# How a Nanobody Recognizes a TRASH Domain-Containing Protein

The target is a TRASH domain-containing protein from the Parcubacteria group, and the binder is a nanobody; both are numbered sequentially along the chains shown.

Target sequence: MSINLKGFLKKAGMHIEPEKKALDVICGMELDPAQVKFHVEHKNEVYYFCSLTCKNHFINNPEKYIG

Starting nanobody: QVQLVESGGGLVQAGGSLRLSCAASGFTATNYFTRWYRQAPGKEREWVAAINSITGSTYYADSVKGRFTISRDNAKNTVYLQMNSLKPEDTAVYYCNVADWSGGYIANEYWGQGTQVTVSA

Folding the sequences together gives this model.
């Protein structure tokens, strides 16, 4: 049996693999990327934030927080 | 091998103070967070405070702001949680945690075994 089981389960809305845990690089809070509303793409990476305040701090000076 | 060893827990009366320590060894990342979590019986583990290894920036849960202070002694590779004005609702096992990241995601994460804090009325 060589059906694409992973693709079938995703189409059915089922999560088979654990979700990666996001880290708010401003405050160190662990976040669920599926539930978080605040994010930004920077240099081909996605960063997630617990609040607009943390997002704005990142946008104002990304290099300070990610090095 | 990464090890986190918490200490400083105990029994204290309400209004009192305790200082928790988290001594880290074997961890080689340069940009990471050290965090404190706590878990009371029958409740989910709760984030309490964090400090960034490079910037020294600190952040606190609303329930502990003004009462708890996280700090770091780089020479000892040790992070502290100074807990003042303790309340019975602060009773929990306190866990030290270290995490670094890749992009916006946790890459490595390590937990200590926890230290019990009990605050009596």
């Amino acid at each position: 049996m060589s059906i694409n089981l992973k693709g079938f389960l995703k189409k059915a809305g089922m999560h088979i693999e654990p979700e990666k845990k996001a880290l708010d690089v401003i405050c160190g809070m662990e976040l669920d990327p599926a539930q978080v509303k605040f994010h930004v793409e920077h240099k081909n990476e996605v960063y997630y934030f617990c609040s607009l305040t943390c997002k704005n701090h990142f946008i104002n000076n990304p290099e300070k927080y990610i090095g | 091998q990464v090890q986190l060893v918490e200490s400083g827990g105990g029994l204290v009366q309400a209004g009192g103070s305790l200082r928790l320590s988290c001594a880290a060894s074997g961890f080689t990342a340069t940009n990471y967070f050290t965090r404190w979590y706590r878990q009371a019986p029958g409740k989910e583990r709760e984030w309490v405070a964090a400090i960034n290894s490079i910037t020294g920036s600190t952040y606190y849960a609303d329930s502990v702001k003004g009462r708890f202070t996280i700090s770091r002694d780089n020479a000892k590779n040790t992070v502290y949680l100074q807990m003042n004005s303790l309340k019975p609702e602060d009773t929990a096992v306190y866990y030290c945690n270290v995490a670094d990241w890749s992009g916006g995601y946790i890459a490595n994460e390590y937990w200590g075994q926890g230290t019990q804090v009990t605050v009596s009325a």

Every structure here is modelled, and whether a swap strengthens, weakens or preserves binding is likewise a computed judgment, not a measurement.

## CDR3 and CDR1 on the target's Leu23–Gly28 stretch

The first variant carries two swaps in CDR3, tryptophan 101 to methionine and glycine 104 to methionine. Due to this pair, the interaction is predicted to be severely undermined, so the starting design remains the best design so far. In that design Trp101 packs against the target's Leu23 and Val25, while the backbone of Gly104 hydrogen-bonds with the backbones of Leu23 and Val46. The variant has no reliable modelled placement, so its new contacts cannot be read. One possible reason is that methionine adds bulk where glycine has no side chain, but the two swaps are not separated here.

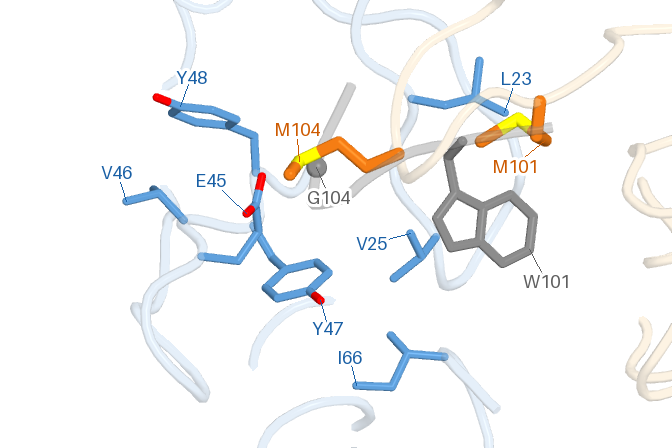
Tryptophan 101 to methionine and glycine 104 to methionine, with the old side chains in gray, the new ones in orange and target residues including Leu23, Val25 and Val46 in blue. In every panel, a dashed line is a polar contact in that particular model; the description keeps to bonds found in a majority of the models.

The next variant makes one swap in CDR1, phenylalanine 33 to valine. Its affinity for the target is estimated to be higher than that of the best design so far, and it is carried forward. Phe33 covers the target's Leu23, Val25, Cys27 and Gly28; Val33 keeps only Leu23 and Gly28. Around it, though, the binder's Asn52 gains hydrogen bonds to the backbones of Val25 and Ile26, and Arg35 now packs against Gly28. A smaller hydrophobic side chain may let these neighbors sit better, which would outweigh the contacts lost by Tyr105 to Pro33 and by Ile106 to Glu30.

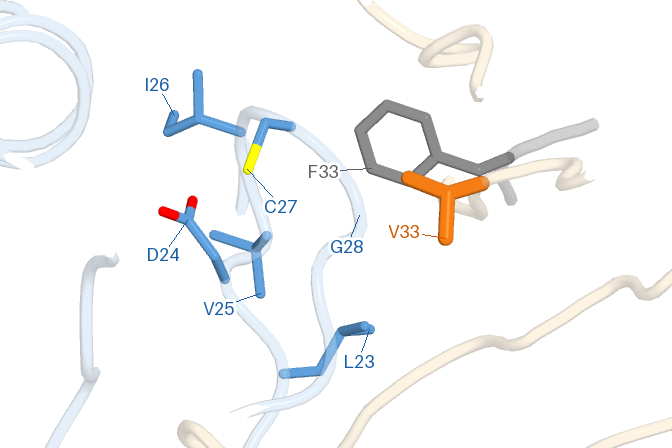
Phenylalanine 33 to valine, beside target residues Leu23, Val25, Cys27 and Gly28.

Back in CDR3, the following variant swaps isoleucine 106 to leucine. Its predicted affinity flag is flat, and the best design so far stays in place. Both side chains pack on the target's Lys21 and Leu23, and the residue's backbone keeps its hydrogen bond with the backbone of Lys21. The two are hydrophobic isomers of equal size, which probably explains the small effect. Elsewhere, Arg35 gains a salt bridge with Glu30 while Val33 loses its packing on Leu23.

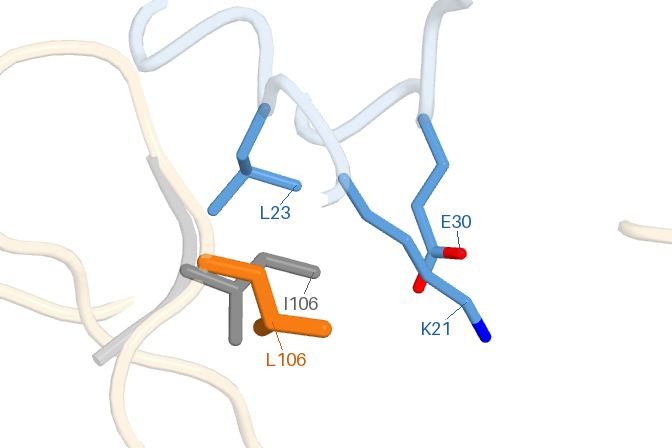
Isoleucine 106 to leucine, beside target residues Lys21, Leu23 and Glu30.

## All three loops together

This variant combines four swaps: arginine 35 to lysine in CDR1, isoleucine 54 to valine and threonine 55 to glutamine in CDR2, and tryptophan 101 to phenylalanine in CDR3. Due to the combination, the interaction is predicted to be reinforced, and all four swaps are carried forward. Lys35 keeps Arg35's hydrogen bond to the backbone of the target's Gly28. Val54 still packs on Lys64 and Tyr65 and adds Ile66, whereas residue 55 shifts its packing from Tyr65 to Lys64. Phe101 gives up tryptophan's hydrogen bond to the backbone of Tyr65 but retains Leu23 and Val25 and reaches Ile66. The hydrophobic gains at Ile66 may help, though no single swap can claim the credit.

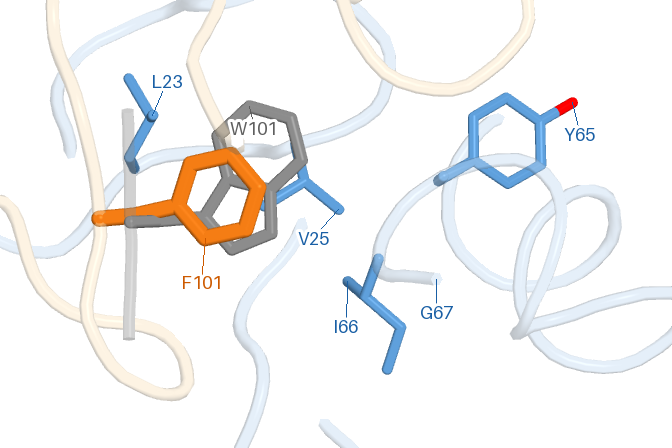
Tryptophan 101 to phenylalanine, beside target residues Leu23, Val25, Tyr65 and Ile66.

A single CDR3 swap comes next, glycine 103 to serine. The variant's affinity is estimated to be lower than that of the best design so far, which is kept. Gly103 only grazes the target's Glu45, Val46 and Tyr47. Ser103 packs on Glu45 and hydrogen-bonds to it, but the neighboring Gly104 loses its backbone hydrogen bond with Val46. The new polar contact seems not to repay that loss.

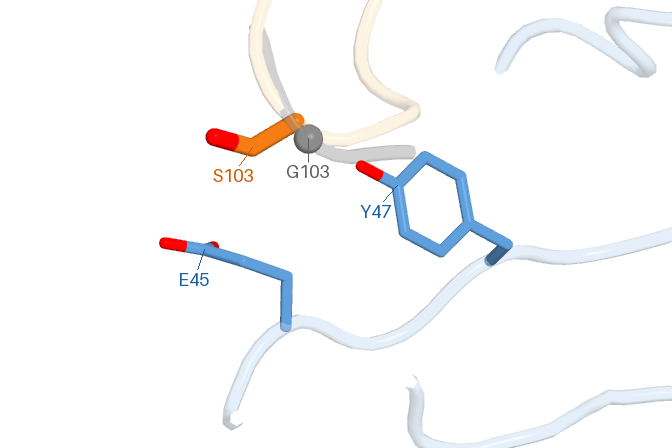
Glycine 103 to serine, beside target residues Glu45 and Tyr47.

Another variant pairs lysine 35 to methionine in CDR1 with tyrosine 105 to aspartate in CDR3. Its predicted affinity flag is down, by a large margin, and the pair is dropped. Lys35 hydrogen-bonds to the backbone of the target's Gly28, and Tyr105 packs on Lys20, Pro33 and Tyr48 while also hydrogen-bonding to Tyr48. The model finds no dependable placement for the variant. Aspartate cannot supply tyrosine's aromatic surface and methionine cannot supply lysine's charge, so either swap may be at fault.

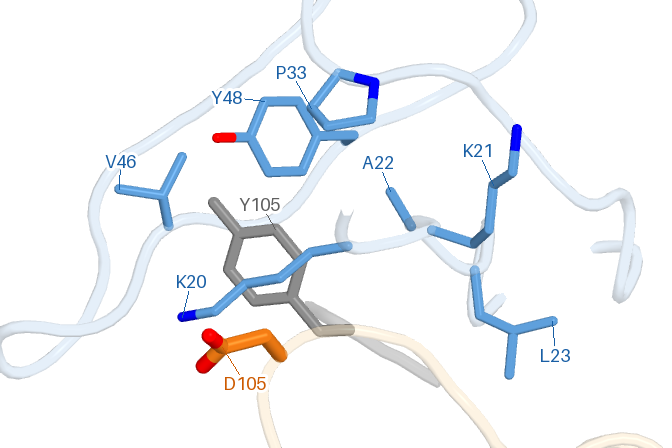
Tyrosine 105 to aspartate, laid onto the earlier design's pose, beside target residues Lys20, Pro33 and Tyr48.

Four swaps meet in the next variant: asparagine 52 to glycine and serine 57 to phenylalanine in CDR2, with tyrosine 105 to aspartate and isoleucine 106 to threonine in CDR3. Due to this set, the interaction is predicted to be severely undermined, and the best design so far is unchanged. Asn52 hydrogen-bonds to the backbones of the target's Val25 and Tyr65, Ser57 packs on Tyr65, and Ile106 packs on Lys21, Ala22, Leu23 and Glu30. Again no trustworthy pose emerges. Glycine has no side chain with which to replace asparagine's hydrogen bonds, and threonine is more polar than isoleucine, but the damage cannot be divided among the four.

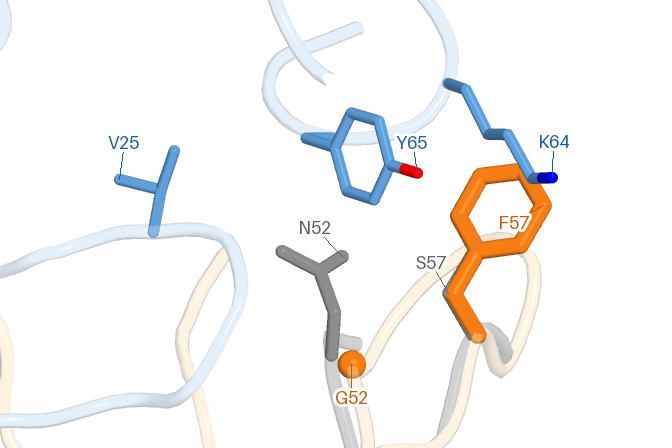
Asparagine 52 to glycine and serine 57 to phenylalanine, laid onto the earlier design's pose, beside target residues Val25, Lys64 and Tyr65.

Here the swaps are lysine 35 to arginine, glutamine 55 to glycine, glycine 103 to asparagine and asparagine 108 to serine. The variant's affinity is estimated to be far lower than that of the best design so far, so none is kept. Arg35 retains the hydrogen bond to the backbone of the target's Gly28 and adds a salt bridge with Glu30. Gly55 exchanges glutamine's side-chain packing on Lys64 for a backbone hydrogen bond, and Asn103 packs on Glu45. Residue 108 has no steady contact in either design. Meanwhile Val33 loses Val25, and both Trp47 and Ala50 lose Cys27. Those losses may contribute, but they do not show which swap is responsible.

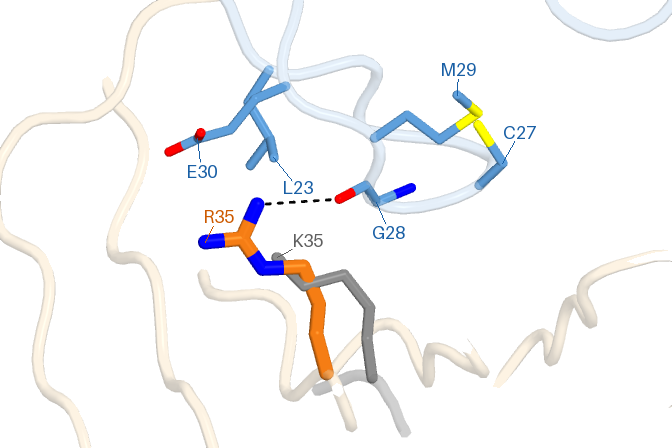
Lysine 35 to arginine, beside target residues Gly28 and Glu30.

## CDR2 along the target's helical face

Two CDR2 swaps form the next variant, alanine 50 to valine and tyrosine 59 to lysine. Its predicted affinity flag is flat, and the best design so far stands. Val50 packs on the target's Cys27 just as Ala50 does. Tyr59 packs on Ile26 and His57 and hydrogen-bonds to Tyr65; Lys59 packs on Cys27 instead. With Val33 and Trp47 also losing contacts, the interface looks poorer than the prediction suggests, and the contacts do not explain why.

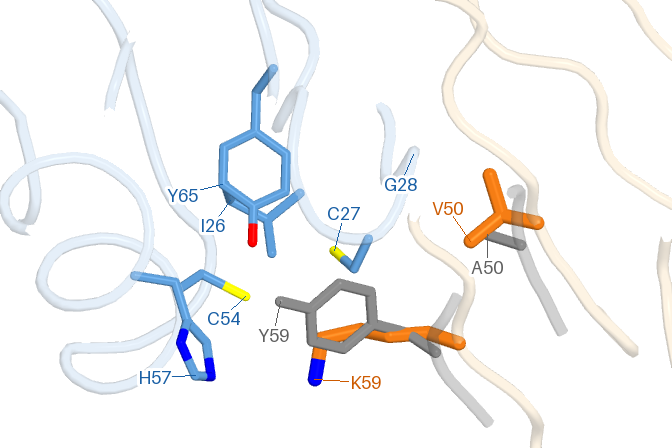
Alanine 50 to valine and tyrosine 59 to lysine, beside target residues Ile26, Cys27, His57 and Tyr65.

The next pair is glutamine 55 to aspartate and tyrosine 59 to valine. Due to these swaps, the interaction is predicted to be undermined, and neither is adopted. Asp55 leaves the target's Lys64 but hydrogen-bonds to His57 and Tyr65, and Lys35 gains a salt bridge with Glu30. Val59, however, packs only on Cys27, without tyrosine's hydrogen bond to Tyr65. The contacts move in both directions and do not settle which swap costs more.

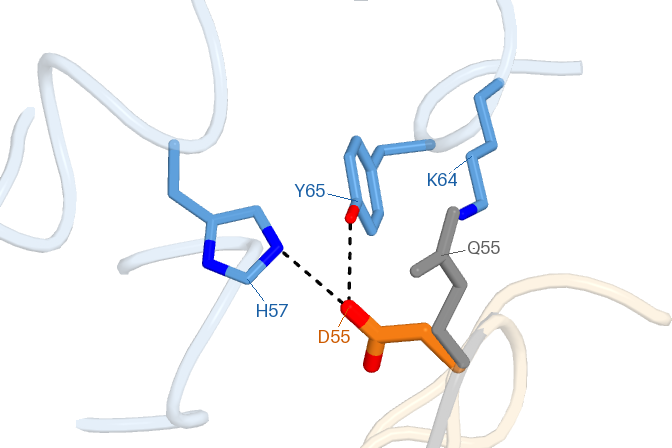
Glutamine 55 to aspartate, with the old binder laid onto the new pose, beside target residues His57, Lys64 and Tyr65.

Adjacent positions change in this variant, valine 54 to serine and glutamine 55 to glycine. Its affinity is estimated to be far lower than that of the best design so far, which is retained. Val54 packs on the target's Lys64, Tyr65 and Ile66, while Ser54 makes only glancing contact there. Gly55 replaces side-chain packing on Lys64 with a backbone hydrogen bond. Serine's small, polar side chain is probably a poor substitute for valine's hydrophobic one, though the glycine may share the blame.

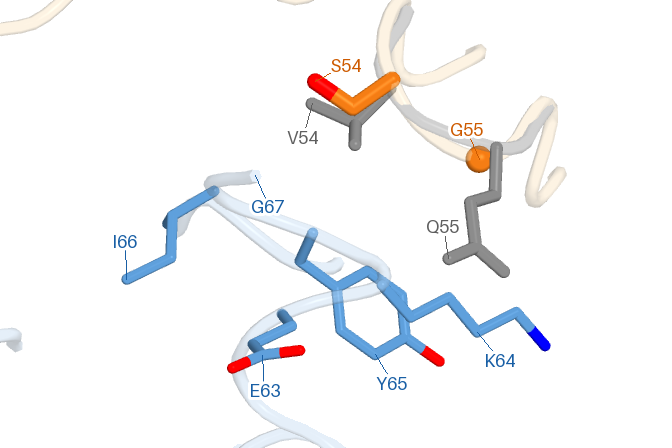
Valine 54 to serine and glutamine 55 to glycine, beside target residues Lys64, Tyr65 and Ile66.

Position 54 changes again, valine to histidine, together with isoleucine 106 to leucine. The predicted affinity flag for the pair is flat, and the best design so far is kept. His54 packs on the target's Tyr65, Ile66 and Gly67, giving up Lys64. Leu106 keeps its backbone hydrogen bond with Lys21 and loses only its packing on Ala22. Histidine's ring is likely large enough to keep this patch covered.

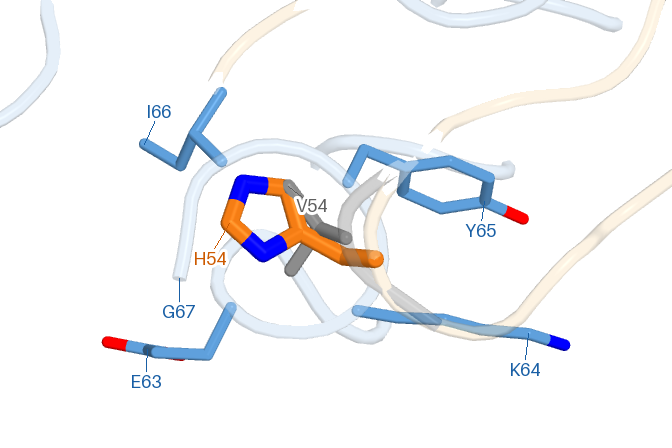
Valine 54 to histidine, beside target residues Lys64, Tyr65, Ile66 and Gly67.

The following variant joins lysine 35 to arginine with glutamine 55 to threonine. Due to the two swaps, the interaction is predicted to be severely undermined, and both are set aside. Arg35 still hydrogen-bonds to the backbone of the target's Gly28, and Thr55 packs on both Lys64 and Tyr65. The direct contacts therefore look sound. The visible losses are nearby, where Val33 leaves Val25 and Trp47 and Ala50 leave Cys27; they hardly account for so large an effect.

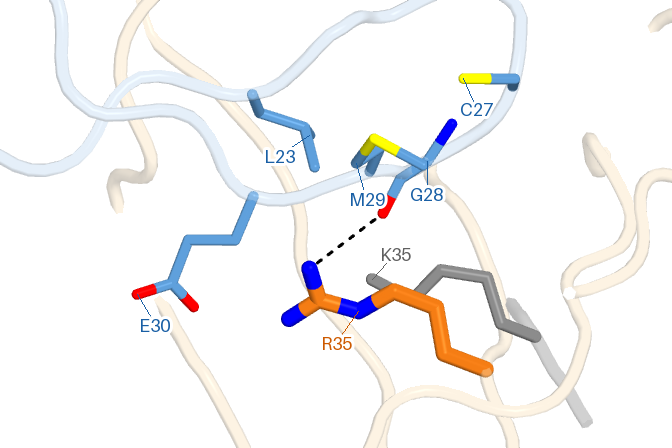
Lysine 35 to arginine, beside target residues Gly28 and Glu30.

## Where CDR2 and CDR3 share the target

One swap in each loop makes the next variant: tyrosine 59 to lysine and phenylalanine 101 to leucine. Its affinity is estimated to be far lower than that of the best design so far, which remains. Lys59 packs on the target's Cys27, as it does alongside valine 50. Leu101 keeps Leu23 but loses Val25 and Ile66, perhaps because it lacks phenylalanine's broad aromatic ring. Since lysine 59 is tolerated in that earlier pairing, suspicion falls on leucine, without proof.

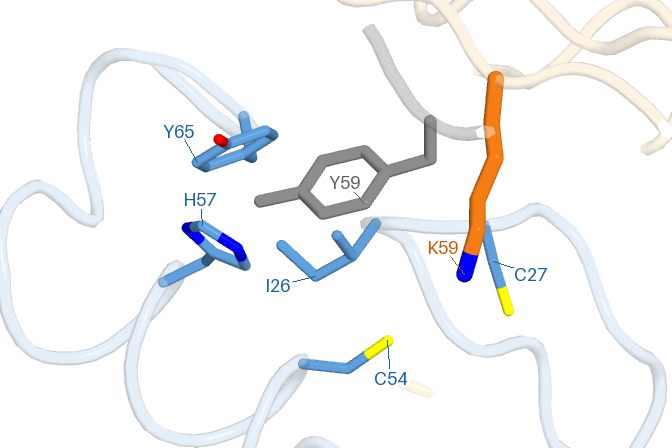
Tyrosine 59 to lysine, beside target residues Ile26, Cys27, His57 and Tyr65.

Next come serine 57 to asparagine and tyrosine 105 to phenylalanine. The predicted affinity flag is down, and the best design so far is unchanged. Asn57 packs on the target's Lys64 as well as Tyr65. Phe105 keeps tyrosine's packing and adds Ala22, but without a hydroxyl it cannot hydrogen-bond to Tyr48. That missing bond is a plausible cause, although asparagine 57 is not excluded.

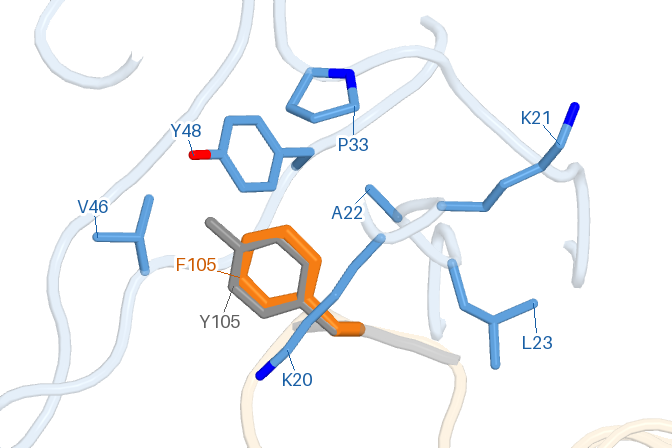
Tyrosine 105 to phenylalanine, beside target residues Lys20, Ala22, Pro33 and Tyr48.

A broader variant combines serine 57 to glutamate, phenylalanine 101 to tryptophan, glycine 103 to arginine and tyrosine 105 to tryptophan. Due to these four swaps, the interaction is predicted to be severely undermined, and none is retained. New polar contacts do appear: Glu57 hydrogen-bonds to the target's His57 and Tyr65, Arg103 forms a salt bridge with Glu45, and Trp101 hydrogen-bonds to the backbone of Tyr65. Trp105 packs widely but loses the hydrogen bond to Tyr48. The added bulk may strain the fit, yet the contacts alone do not explain the size of the drop.

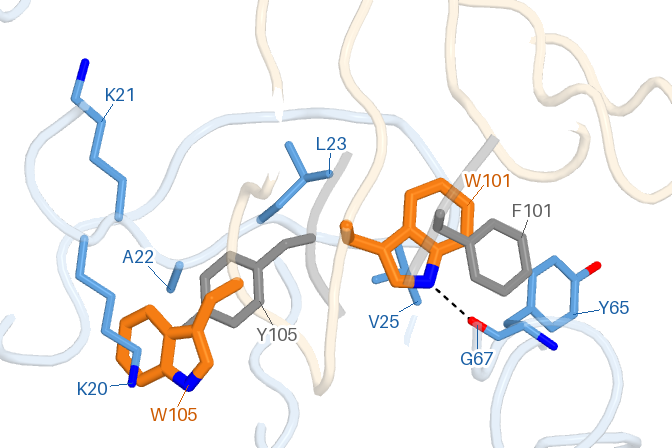
Phenylalanine 101 to tryptophan and tyrosine 105 to tryptophan, beside target residues Leu23, Val25, Tyr48 and Tyr65.

Glycine 104 to methionine now stands alone as a single swap. The variant's affinity is estimated to be far lower than that of the best design so far, which is kept. Gly104's backbone pairs with the backbones of the target's Leu23 and Val46, and with methionine no dependable pose is found. This isolates the position: the swap is enough for a large predicted loss by itself, probably because a bulky side chain does not fit here.

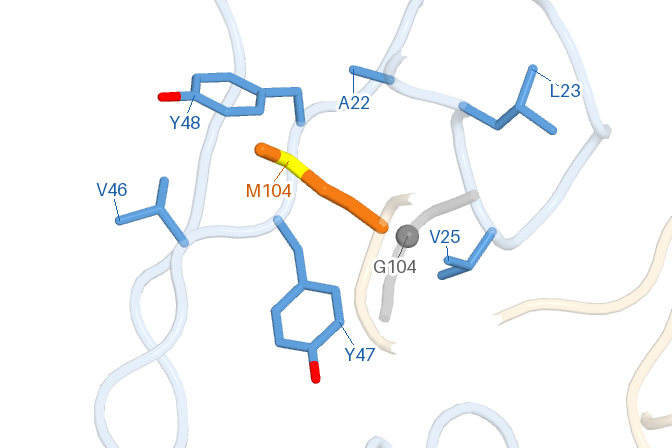
Glycine 104 to methionine, beside target residues Leu23, Val46 and Tyr48.

The last variant pairs alanine 50 to serine in CDR2 with alanine 107 to serine in CDR3. Its predicted affinity flag is up, and both swaps are carried forward. Ala50 packs on the target's Cys27, whereas Ser50 hydrogen-bonds to that residue's backbone. Trp47 loses its own bond there, and Lys35 gains a salt bridge with Glu30. Residue 107 has no steady contact before or after. Serine 50's new bond is the likelier source of the gain, but the pair was not separated.

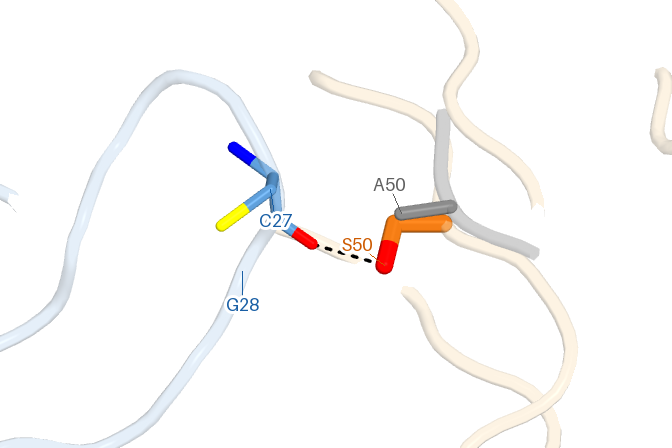
Alanine 50 to serine, beside target residues Cys27 and Gly28.

This last variant is the overall best, predicted to be far better than the starting design.

Final nanobody: QVQLVESGGGLVQAGGSLRLSCAASGFTATNYVTKWYRQAPGKEREWVASINSVQGSTYYADSVKGRFTISRDNAKNTVYLQMNSLKPEDTAVYYCNVADFSGGYISNEYWGQGTQVTVSA

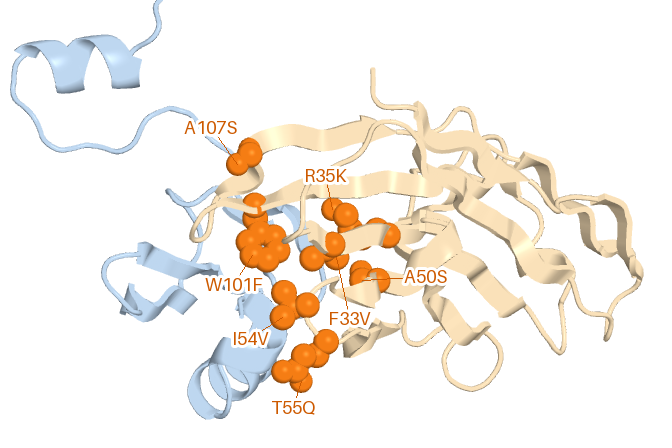
The whole final complex, with the target in pale blue, the binder in pale orange and the side chains that differ from the start as orange spheres.

## What this target wants from a binder

The predictions favor a close backbone pairing at the center. Gly104 should stay glycine, since methionine alone brings a large predicted loss. Gly103 is best left as well: serine alone is worse, and the larger side chains tried there appear only in losing combinations.

Around that center, the target's Leu23, Val25 and Ile66 call for hydrophobic side chains of the right size. Valine suits position 33 better than phenylalanine. Phenylalanine is the favored choice at 101, though its rivals were never tested alone. Position 106 accepts isoleucine or leucine, and position 54 accepts valine or, alongside leucine 106, histidine; serine 54 appears only in a losing pair.

Tyr105 offers both an aromatic ring and a hydroxyl to Tyr48, and every variant that replaces it fares worse, always in company. Lys35 suits the backbone of Gly28 and the negative charge of Glu30; returning to arginine coincides with large losses, but only when position 55 changes too. Gln55 is likewise safest kept, with the same doubt. At position 50, a small side chain that can hydrogen-bond to the backbone of Cys27 looks best, while position 59 gives mixed signals.

The things to avoid are bulk at the glycines, loss of tyrosine 105, and trust in a new polar contact for its own sake: several variants gain hydrogen bonds or salt bridges and are still predicted to bind less well. One opening remains untested: the binder's Glu109 sits near the target's Glu30, where a neutral or positively charged side chain might ease the repulsion.